Researcher: My target is a murein L,D-transpeptidase from Crenobacter, possibly a single domain of it: MHKRLRLASLLLWLSLYYGPAWADQAGWVLVESGTRTLTVLSGENKTLDRFDNISVGRGGIAPLHYRGDDTTPRGDYRILAIRPSRRFGTFVALDYPTPDHAGQAADAGRLDPDSFDAIVEAWLARRLPPQDTVLGGAIGIHGVGRGDPAIHRAFDWTDGCVALSNAQLHRFARWVRVGMRVVIR

The starting design is a 67-residue minibinder: SRQERRQELLRRLYEVARKIDHALRAGRRPSPEDVEALLALAEQVRREFGAGSQIYRRAMAIVARVQ

Folding the sequences together gives this model.
């Protein structure tokens, strides 16, 4: 009479198989310009990885980036794409300009209503926003590439992106996925 | 103006949609307050701009994600 499967034994097996895998998922990325760090965090805000000595735009951190001003815009972003870059190794594309940036520019009288609408519609559709407005575009996270590592160590040098060393970028790329949250402050 | 009204509704739609998106990507349900705000905003958009408008279709795509 060894025919009955114990329900408690099955539930214990399921709990053993599924529990630990859930604790290691990367949830979001925090870039902190004040400490020059990039941190990868879990959904429970546990630090999973940290990258020191990052560079930002040579214009520094700003609430808003206008085309050509070399600032890195503070914001709450989504990763739109992760693609190879001949210049920088890998380019992790962010959804700049966001609707928050478009709103700030419109309130300042710097962005027309049609461009504002297009930026908001792109965000809602999970598509690349217009890159040709006064706000420009092409904001992301990338490596030094073929650039000078000594410049990277000593200065903020980008046109507005966040730059990692090439070794850091290879490590960072293992954590990220399209749709992942990135906060720059 | 009507354009200014549309922009205000789009800003409000973005603000609630962002909160909902962050919750869903974290594997959590959006707060009841955010869902209620979304539904009220979608109805307001429908009344002012019509069910055939692109802004209404965008609002309803977000509603579909929470139901």
């Amino acid at each position: 009479m060894h025919k009955r499967l114990r329900l408690a034994s099955l539930l214990l097996w399921l709990s053993l198989y599924y529990g630990p895998a859930w604790a290691d998922q990367a949830g979001w990325v925090l870039v902190e310009s004040g400490t020059r760090t990039l941190t990868v965090l879990s959904g429970e805000n546990k630090t999973l990885d940290r990258f020191d000595n990052i560079s930002v735009g040579r214009g520094g951190i700003a609430p808003l980036h206008y085309r050509g001003d070399d600032t890195t815009p503070r914001g709450d972003y989504r990763i739109l794409a992760i693609r190879p870059s001949r210049r920088f190794g890998t380019f992790v594309a962010l959804d700049y300009p966001t609707p928050d940036h478009a709103g700030q520019a419109a309130d300042a009288g710097r962005l027309d209503p049609d461009s504002f609408d297009a930026i908001v519609e792109a965000w809602l559709a999970r598509r690349l926003p217009p890159q040709d407005t006064v706000l420009g575009g092409a904001i992301g996270i990338h490596g030094v590439g073929r650039g000078d590592p000594a410049i990277h160590r000593a200065f903020d040098w980008t046109d507005g992106c966040v730059a990692l060393s090439n070794a850091q970028l290879h490590r960072f790329a293992r954590w990220v996925r399209v749709g992942m949250r990135v906060v720059i402050r | 103006s009507r354009q200014e009204r549309r922009q205000e509704l789009l800003r409000r739609l973005y603000e609630v949609a962002r909160k909902i998106d962050h919750a869903l990507r974290a594997g959590r349900r959006p707060s009841p307050e955010d869902v209620e705000a979304l539904l009220a905003l979608a109805e307001q958009v429908r009344r002012e701009f019509g069910a055939g408008s692109q802004i209404y279709r965008r609002a309803m795509a977000i509603v579909a994600r929470v139901q």

How does it sit on the target?

Modeller: All structures and binding outcomes here are computed predictions, not measurements. Binder helix 1 lies along target F116, V120, W123 and L124, with salt bridges around that hydrophobic strip. Helix 3 brings binder R58 and R65 alongside. This is our initial parent sequence, the best design so far, on which mutations are made.

Researcher: In helix 1, R6 pairs with target D117 and E121, Y14 touches P99, D100 and W123, and R25 meets R78 and G179. How would you describe the impact of R6L, Y14L and R25E?

Modeller: Strongly negative, by prediction, with no reliable pose. Losing two salt bridges and the tyrosine's hydrogen bond to target D100 may contribute, but the mutations can't be separated.

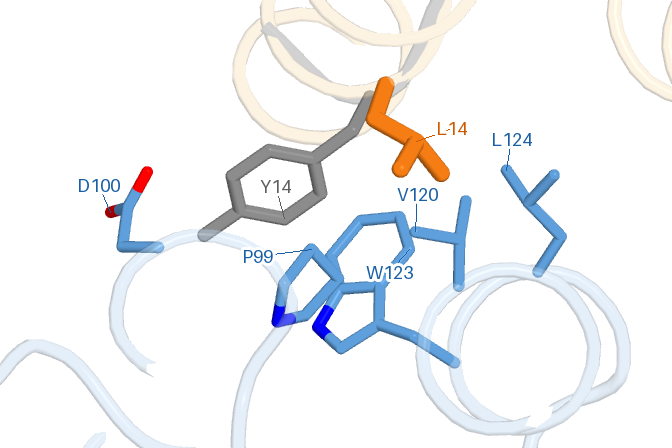
Y14L overlaid on the parent pose near target P99, D100 and W123, with the old side chain gray, the new orange and target residues blue. Here and below, any dashes link polar atoms that lie close in one sampled model; some don't hold up in repeat predictions, and the text doesn't count them.

Researcher: Binder Q3 and Q7 rest on target P113 and F116, while R65 sits near R126. Is a design with Q3H, R6Y, Q7L and R65W worth synthesizing for tighter binding?

Modeller: No, it is predicted to bind far worse. Its placement is uncertain, though tyrosine cannot replace the charge of binder R6.

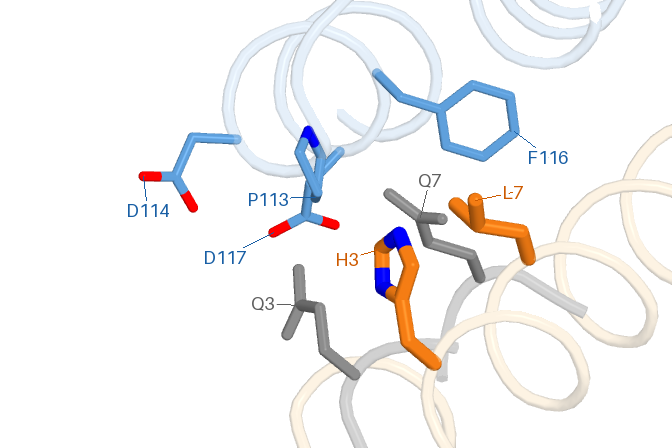
Q7L and Q3H beside target P113, D114, F116 and D117.

Researcher: Do R6Y and Y14M, changing the partners of target D117 and D100, weaken or strengthen the grip?

Modeller: They greatly weaken the predicted grip, and no convincing pose emerges. Methionine has neither tyrosine's ring nor its hydroxyl, which may compound the lost salt bridges.

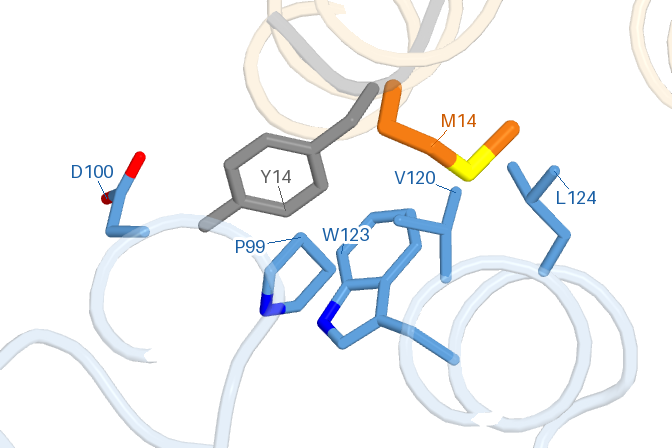
Y14M overlaid on the parent pose near target P99, D100 and W123.

Researcher: What impact do Q3N, Y14W and R65Y have, at positions facing target P113, D100 and R126 respectively?

Modeller: The prediction is very negative, with the binder's position unresolved. Tryptophan is still aromatic, but may be too bulky or miss the hydrogen bond to target D100.

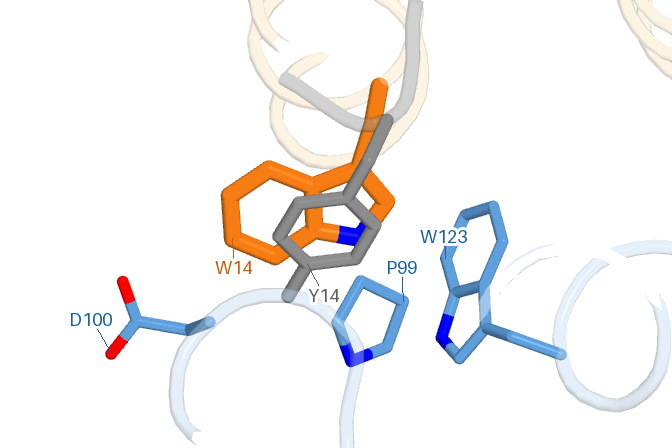
Y14W beside target P99, D100 and W123.

Researcher: Binder L10 nestles against target F116, D117 and V120, D21 pairs with R78 and R126, and I55 has no stable contact. Is Q3V, L10R, D21A and I55V worth making?

Modeller: No, expect much weaker binding. There is no dependable pose, but putting charge on a hydrophobic patch while removing an acid between two arginines is plausibly costly.

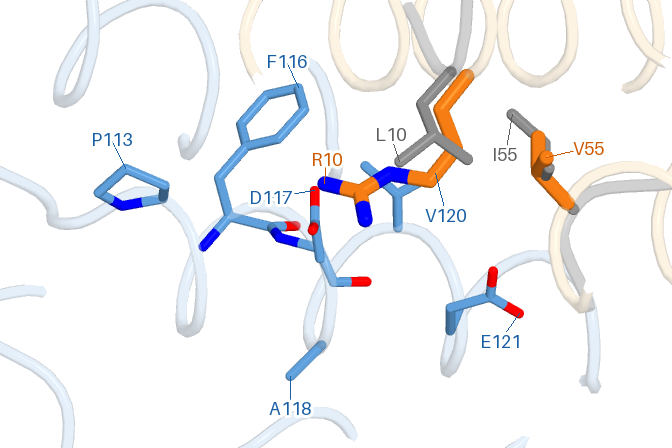
L10R and I55V overlaid on the parent pose, with target F116, D117 and V120.

Researcher: Binder H22 leans on target R181. Does H22K, with R6Y at the salt bridges, loosen or tighten the grip?

Modeller: It loosens the modelled grip. Binder Y6 touches target D117 and hydrogen-bonds to E121, probably a poor exchange for charge pairing. K22 makes no lasting contact, perhaps repelled by target R181.

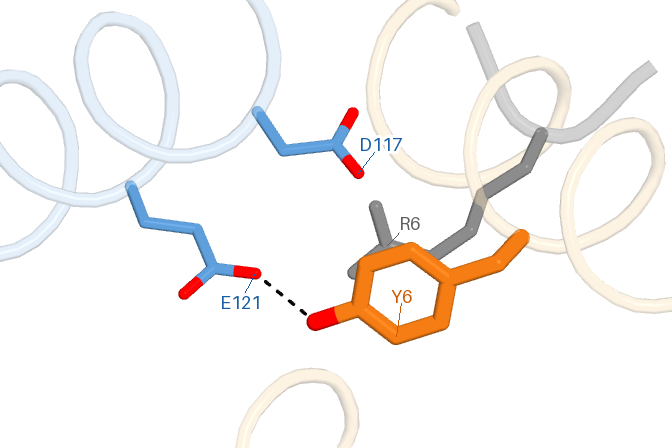
R6Y beside target D117 and E121.

Researcher: Binder R11 pairs with target D107 and lies against F116. How would you rate R11S with Y14H, H22D and I55R?

Modeller: Strongly negative in the prediction, with no trustworthy placement. The smaller side chains at 11 and 14 may leave target F116 and P99 poorly covered.

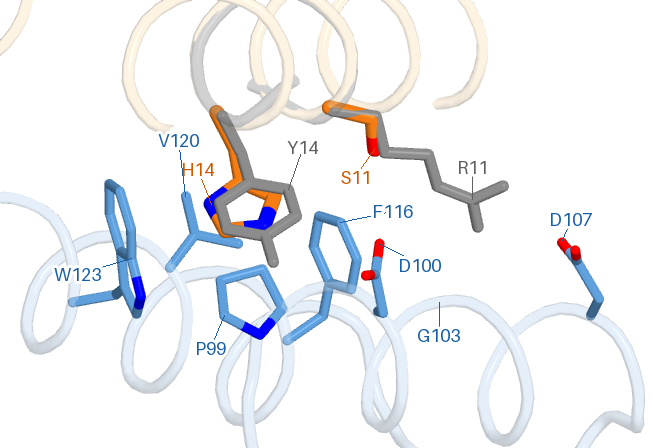
Y14H and R11S overlaid on the parent pose near target D100, D107, F116 and W123.

Researcher: Binder R18 pairs with target D76 and touches W123, while E15 has no regular partner. Should I synthesize L10D, E15Y and R18Y?

Modeller: No, predicted binding is far worse and no pose is clear. One suspect is the aspartate, since burying its charge against target F116 and V120, next to acidic D117, should be unfavorable.

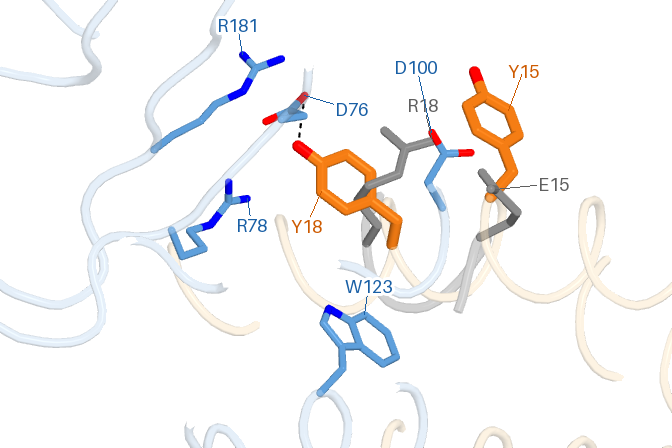
R18Y and E15Y with target D76, R78, D100 and W123.

Researcher: Binder A17 sits against target W123. Do R11Y, Y14I, A17K and H22W weaken or strengthen binding?

Modeller: They sharply weaken computed binding, leaving the geometry uncertain. Lysine may not fit where alanine did, and the tyrosine at 14 is also gone.

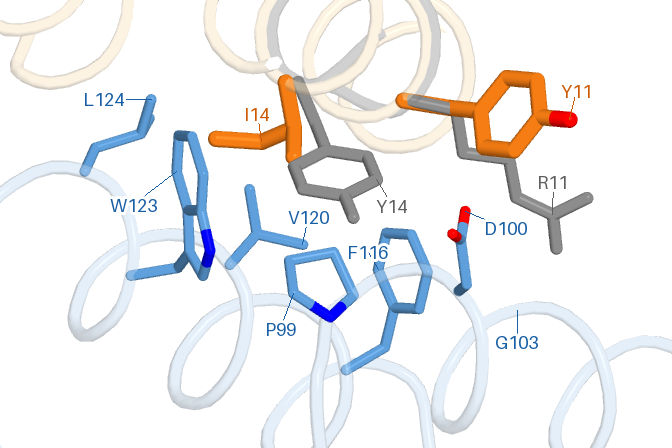
Y14I and R11Y overlaid on the parent pose near target P99, D100, F116 and W123.

Researcher: In helix 3, I62 only grazes target L124. What is the effect of I62Y with A17P, D21E and R65E?

Modeller: Very negative, by prediction, with no settled pose. Proline may disrupt helix 1 where it meets target W123, though any of the four could contribute.

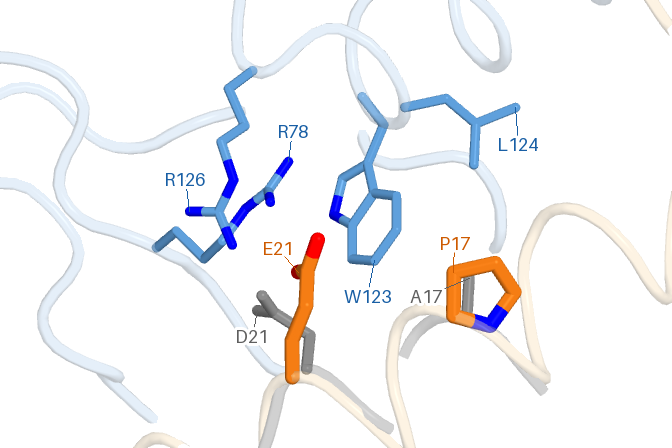
D21E and A17P overlaid on the parent pose near target R78, W123 and R126.

Researcher: Are L10K, R18P and R65M worth making, replacing residues that face target V120, D76 and R126 respectively?

Modeller: No, that design is predicted to bind worse. The pose shifts: binder K10 pairs with target D117, P18 touches P99, and M65 meets W123. Binder R6 loses D117 and Q7 loses F116, so the new contacts apparently fail to repay the old ones.

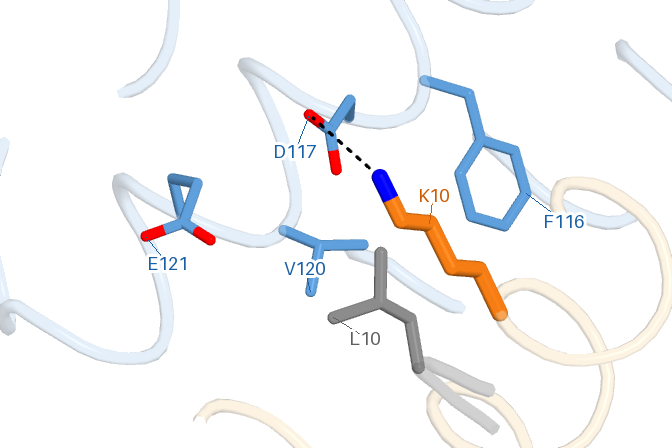
L10K beside target F116, D117, V120 and E121.

Researcher: In helix 3, R58 pairs with target E121 and rests on L124. Does R58Q, with E15Q, D21L and R65M, weaken or strengthen the grip?

Modeller: It weakens the predicted grip severely, and no credible pose remains. Removing the salt bridges of both D21 and R58 may loosen two binder helices at once.

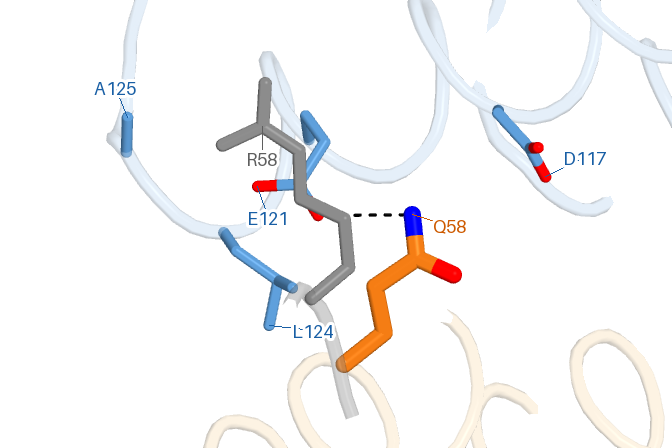
R58Q beside target E121, L124 and A125.

Researcher: How would you describe Q3Y, Q7M and R18H, where the old residues touch target P113, F116 and D76 respectively?

Modeller: Negative, in the prediction. The binder adopts a different pose, with Y3 on target A106 and F116, M7 on P99, F116 and V120, and H18 unengaged. The added hydrophobic groups may favor this alternative seating.

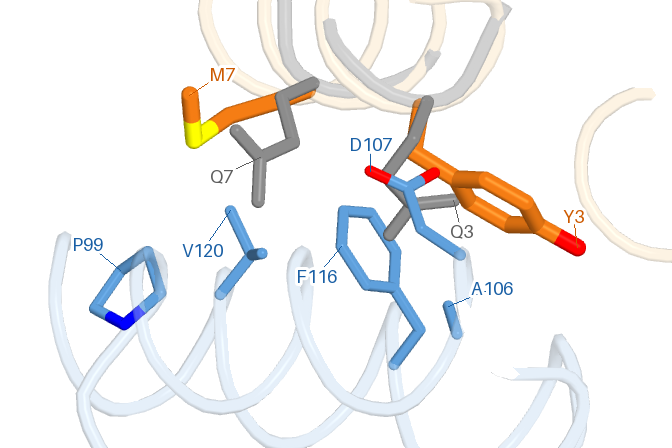
Q7M and Q3Y near target P99, A106, F116 and V120, with the old binder overlaid on the new pose.

Researcher: R18K and R58L replace the arginines paired with target D76 and E121. Is that design worth synthesizing?

Modeller: Yes, it is predicted to bind far better, and it becomes the parent sequence. Binder L58 fits against target E121, L124 and A125, K18 pairs with D100, and Q7 gains hydrogen bonds to D117 and the P113 backbone. Leucine probably suits that largely nonpolar patch better than arginine, though neither mutation is tested alone.

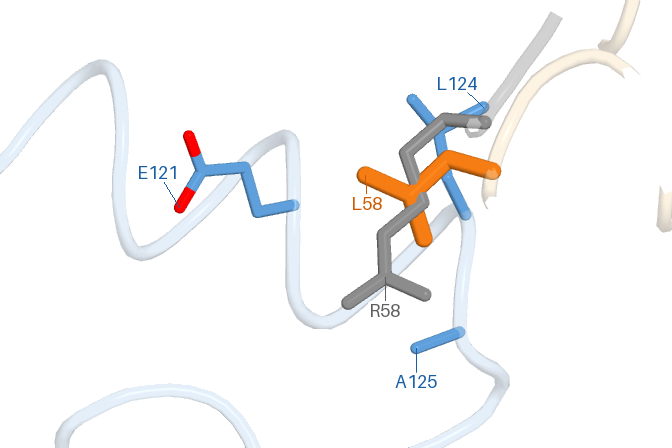
R58L beside target E121, L124 and A125.

Researcher: Now binder R11 touches target F116, E15 sits near the similarly charged D100, and I62 brushes L124. Do R11F, E15K and I62Q loosen or tighten the grip?

Modeller: They tighten the modelled grip, and all three join the parent sequence. Binder F11 covers target P99 and F116, while Q62 touches L124 and hydrogen-bonds to its backbone. K15 has no consistent partner, but removing an acid near target D100 may help alongside the added packing.

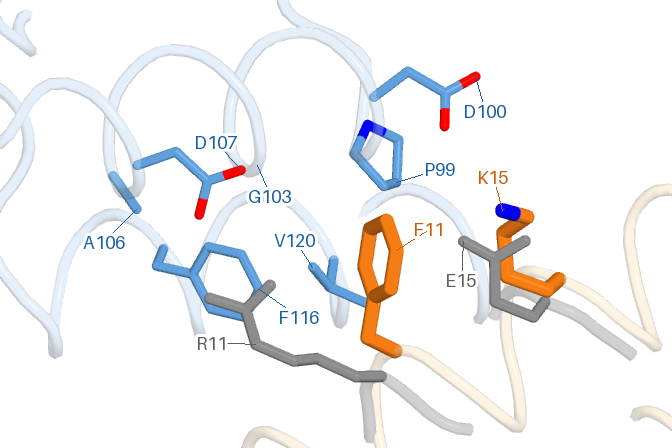
R11F and E15K with target P99, D100 and F116.

Researcher: Binder K18 contacts target D76, D100 and W123. R25 meets target R78 and G179, R65 remains near R126, and binder A26 has no partner. What impact do K18Q, R25Q, A26L and R65S have?

Modeller: Positive, by prediction, so this becomes the parent sequence. Binder Q18 keeps target W123, Q25 meets R177 and G179, and L26 reaches target G27 and G43. Binder K15 now pairs with target D100, while H22 and R28 hydrogen-bond to target R181 and the G43 backbone. Wider packing and less repulsion from the target's arginines may share the credit.

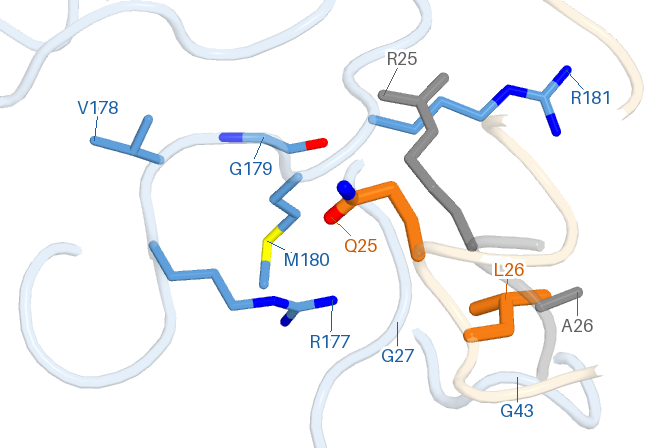
R25Q and A26L beside target G27, G43, R177 and G179.

Researcher: Binder Q7 contacts target P113, F116 and D117, and L26 covers those two glycines. Are Q7S and L26K worth making for tighter binding?

Modeller: Probably not; predicted binding is about the same, so the parent sequence stays. Binder S7 retains target F116 and the D117 hydrogen bond. K26 still touches target G43, although near positive R181. The retained contacts may explain the tolerance.

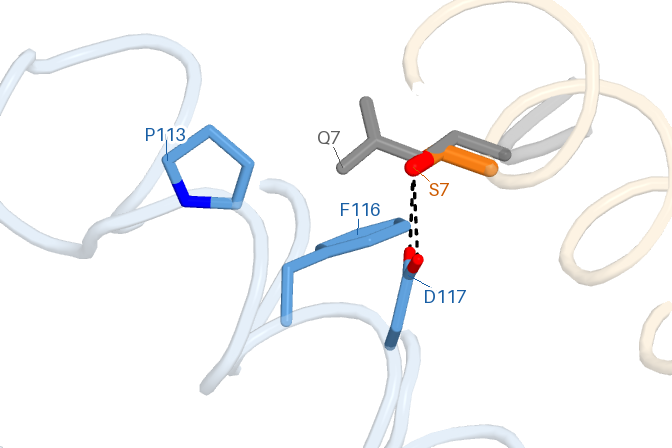
Q7S beside target P113, F116 and D117.

Researcher: Binder Q7 hydrogen-bonds to target D117, A17 abuts W123, and Q25 lies on G179. Do Q7R, A17L and Q25R weaken or strengthen the grip?

Modeller: They greatly weaken the predicted grip. Binder R7 pairs with target D117 as R6 loses it, and R25 approaches positive R126. L17 still touches target W123, but binder L58 loses A125 and Q62 loses its packing against L124. Competing charges and extra bulk at 17 may both unseat the binder.

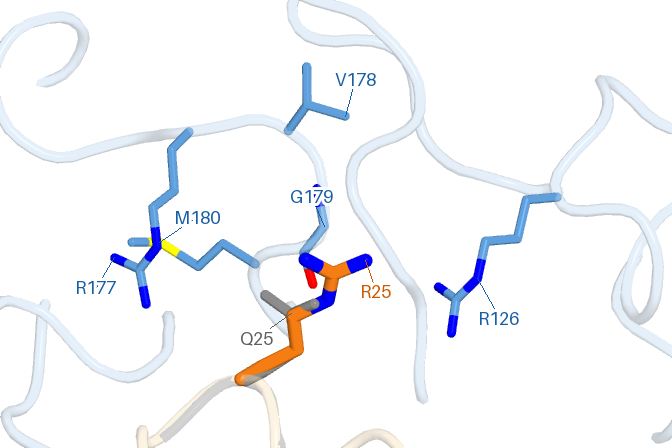
Q25R beside target R126, R177 and G179.

Researcher: Which design is best overall?

Modeller: The one carrying R11F, E15K, R18Q, R25Q, A26L, R58L, I62Q and R65S. It has a confidently modelled interface and is predicted to bind far better than the start: SRQERRQELLFRLYKVAQKIDHALQLGRRPSPEDVEALLALAEQVRREFGAGSQIYRLAMAQVASVQ

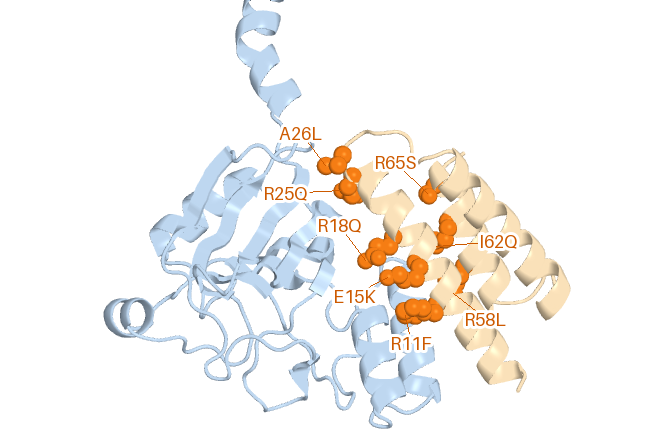
The whole final complex, with the target pale blue, the binder pale orange and side chains that differ from the start as orange spheres.

Researcher: What does this target want from a binder?

Modeller: The predictions favor a hydrophobic center: binder L10 on target V120, F11 on P99 and F116, a small A17 on W123, and L13 and L58 on L124. Binder Y14 adds both a ring and a hydrogen bond to target D100. Every design replacing it fares far worse, though mutations always come in groups, so single-position preferences are inferences.

Around that center they favor complementary charges, with binder R6 facing target D117 and E121, K15 facing D100, and D21 facing R126. Neutral polar side chains suit binder positions 7, 18, 25, 62 and 65, histidine suits 22, and 26 accepts leucine or lysine. They argue against charge at 10, bulk at 17, proline within helix 1, and arginines facing the target's own arginines.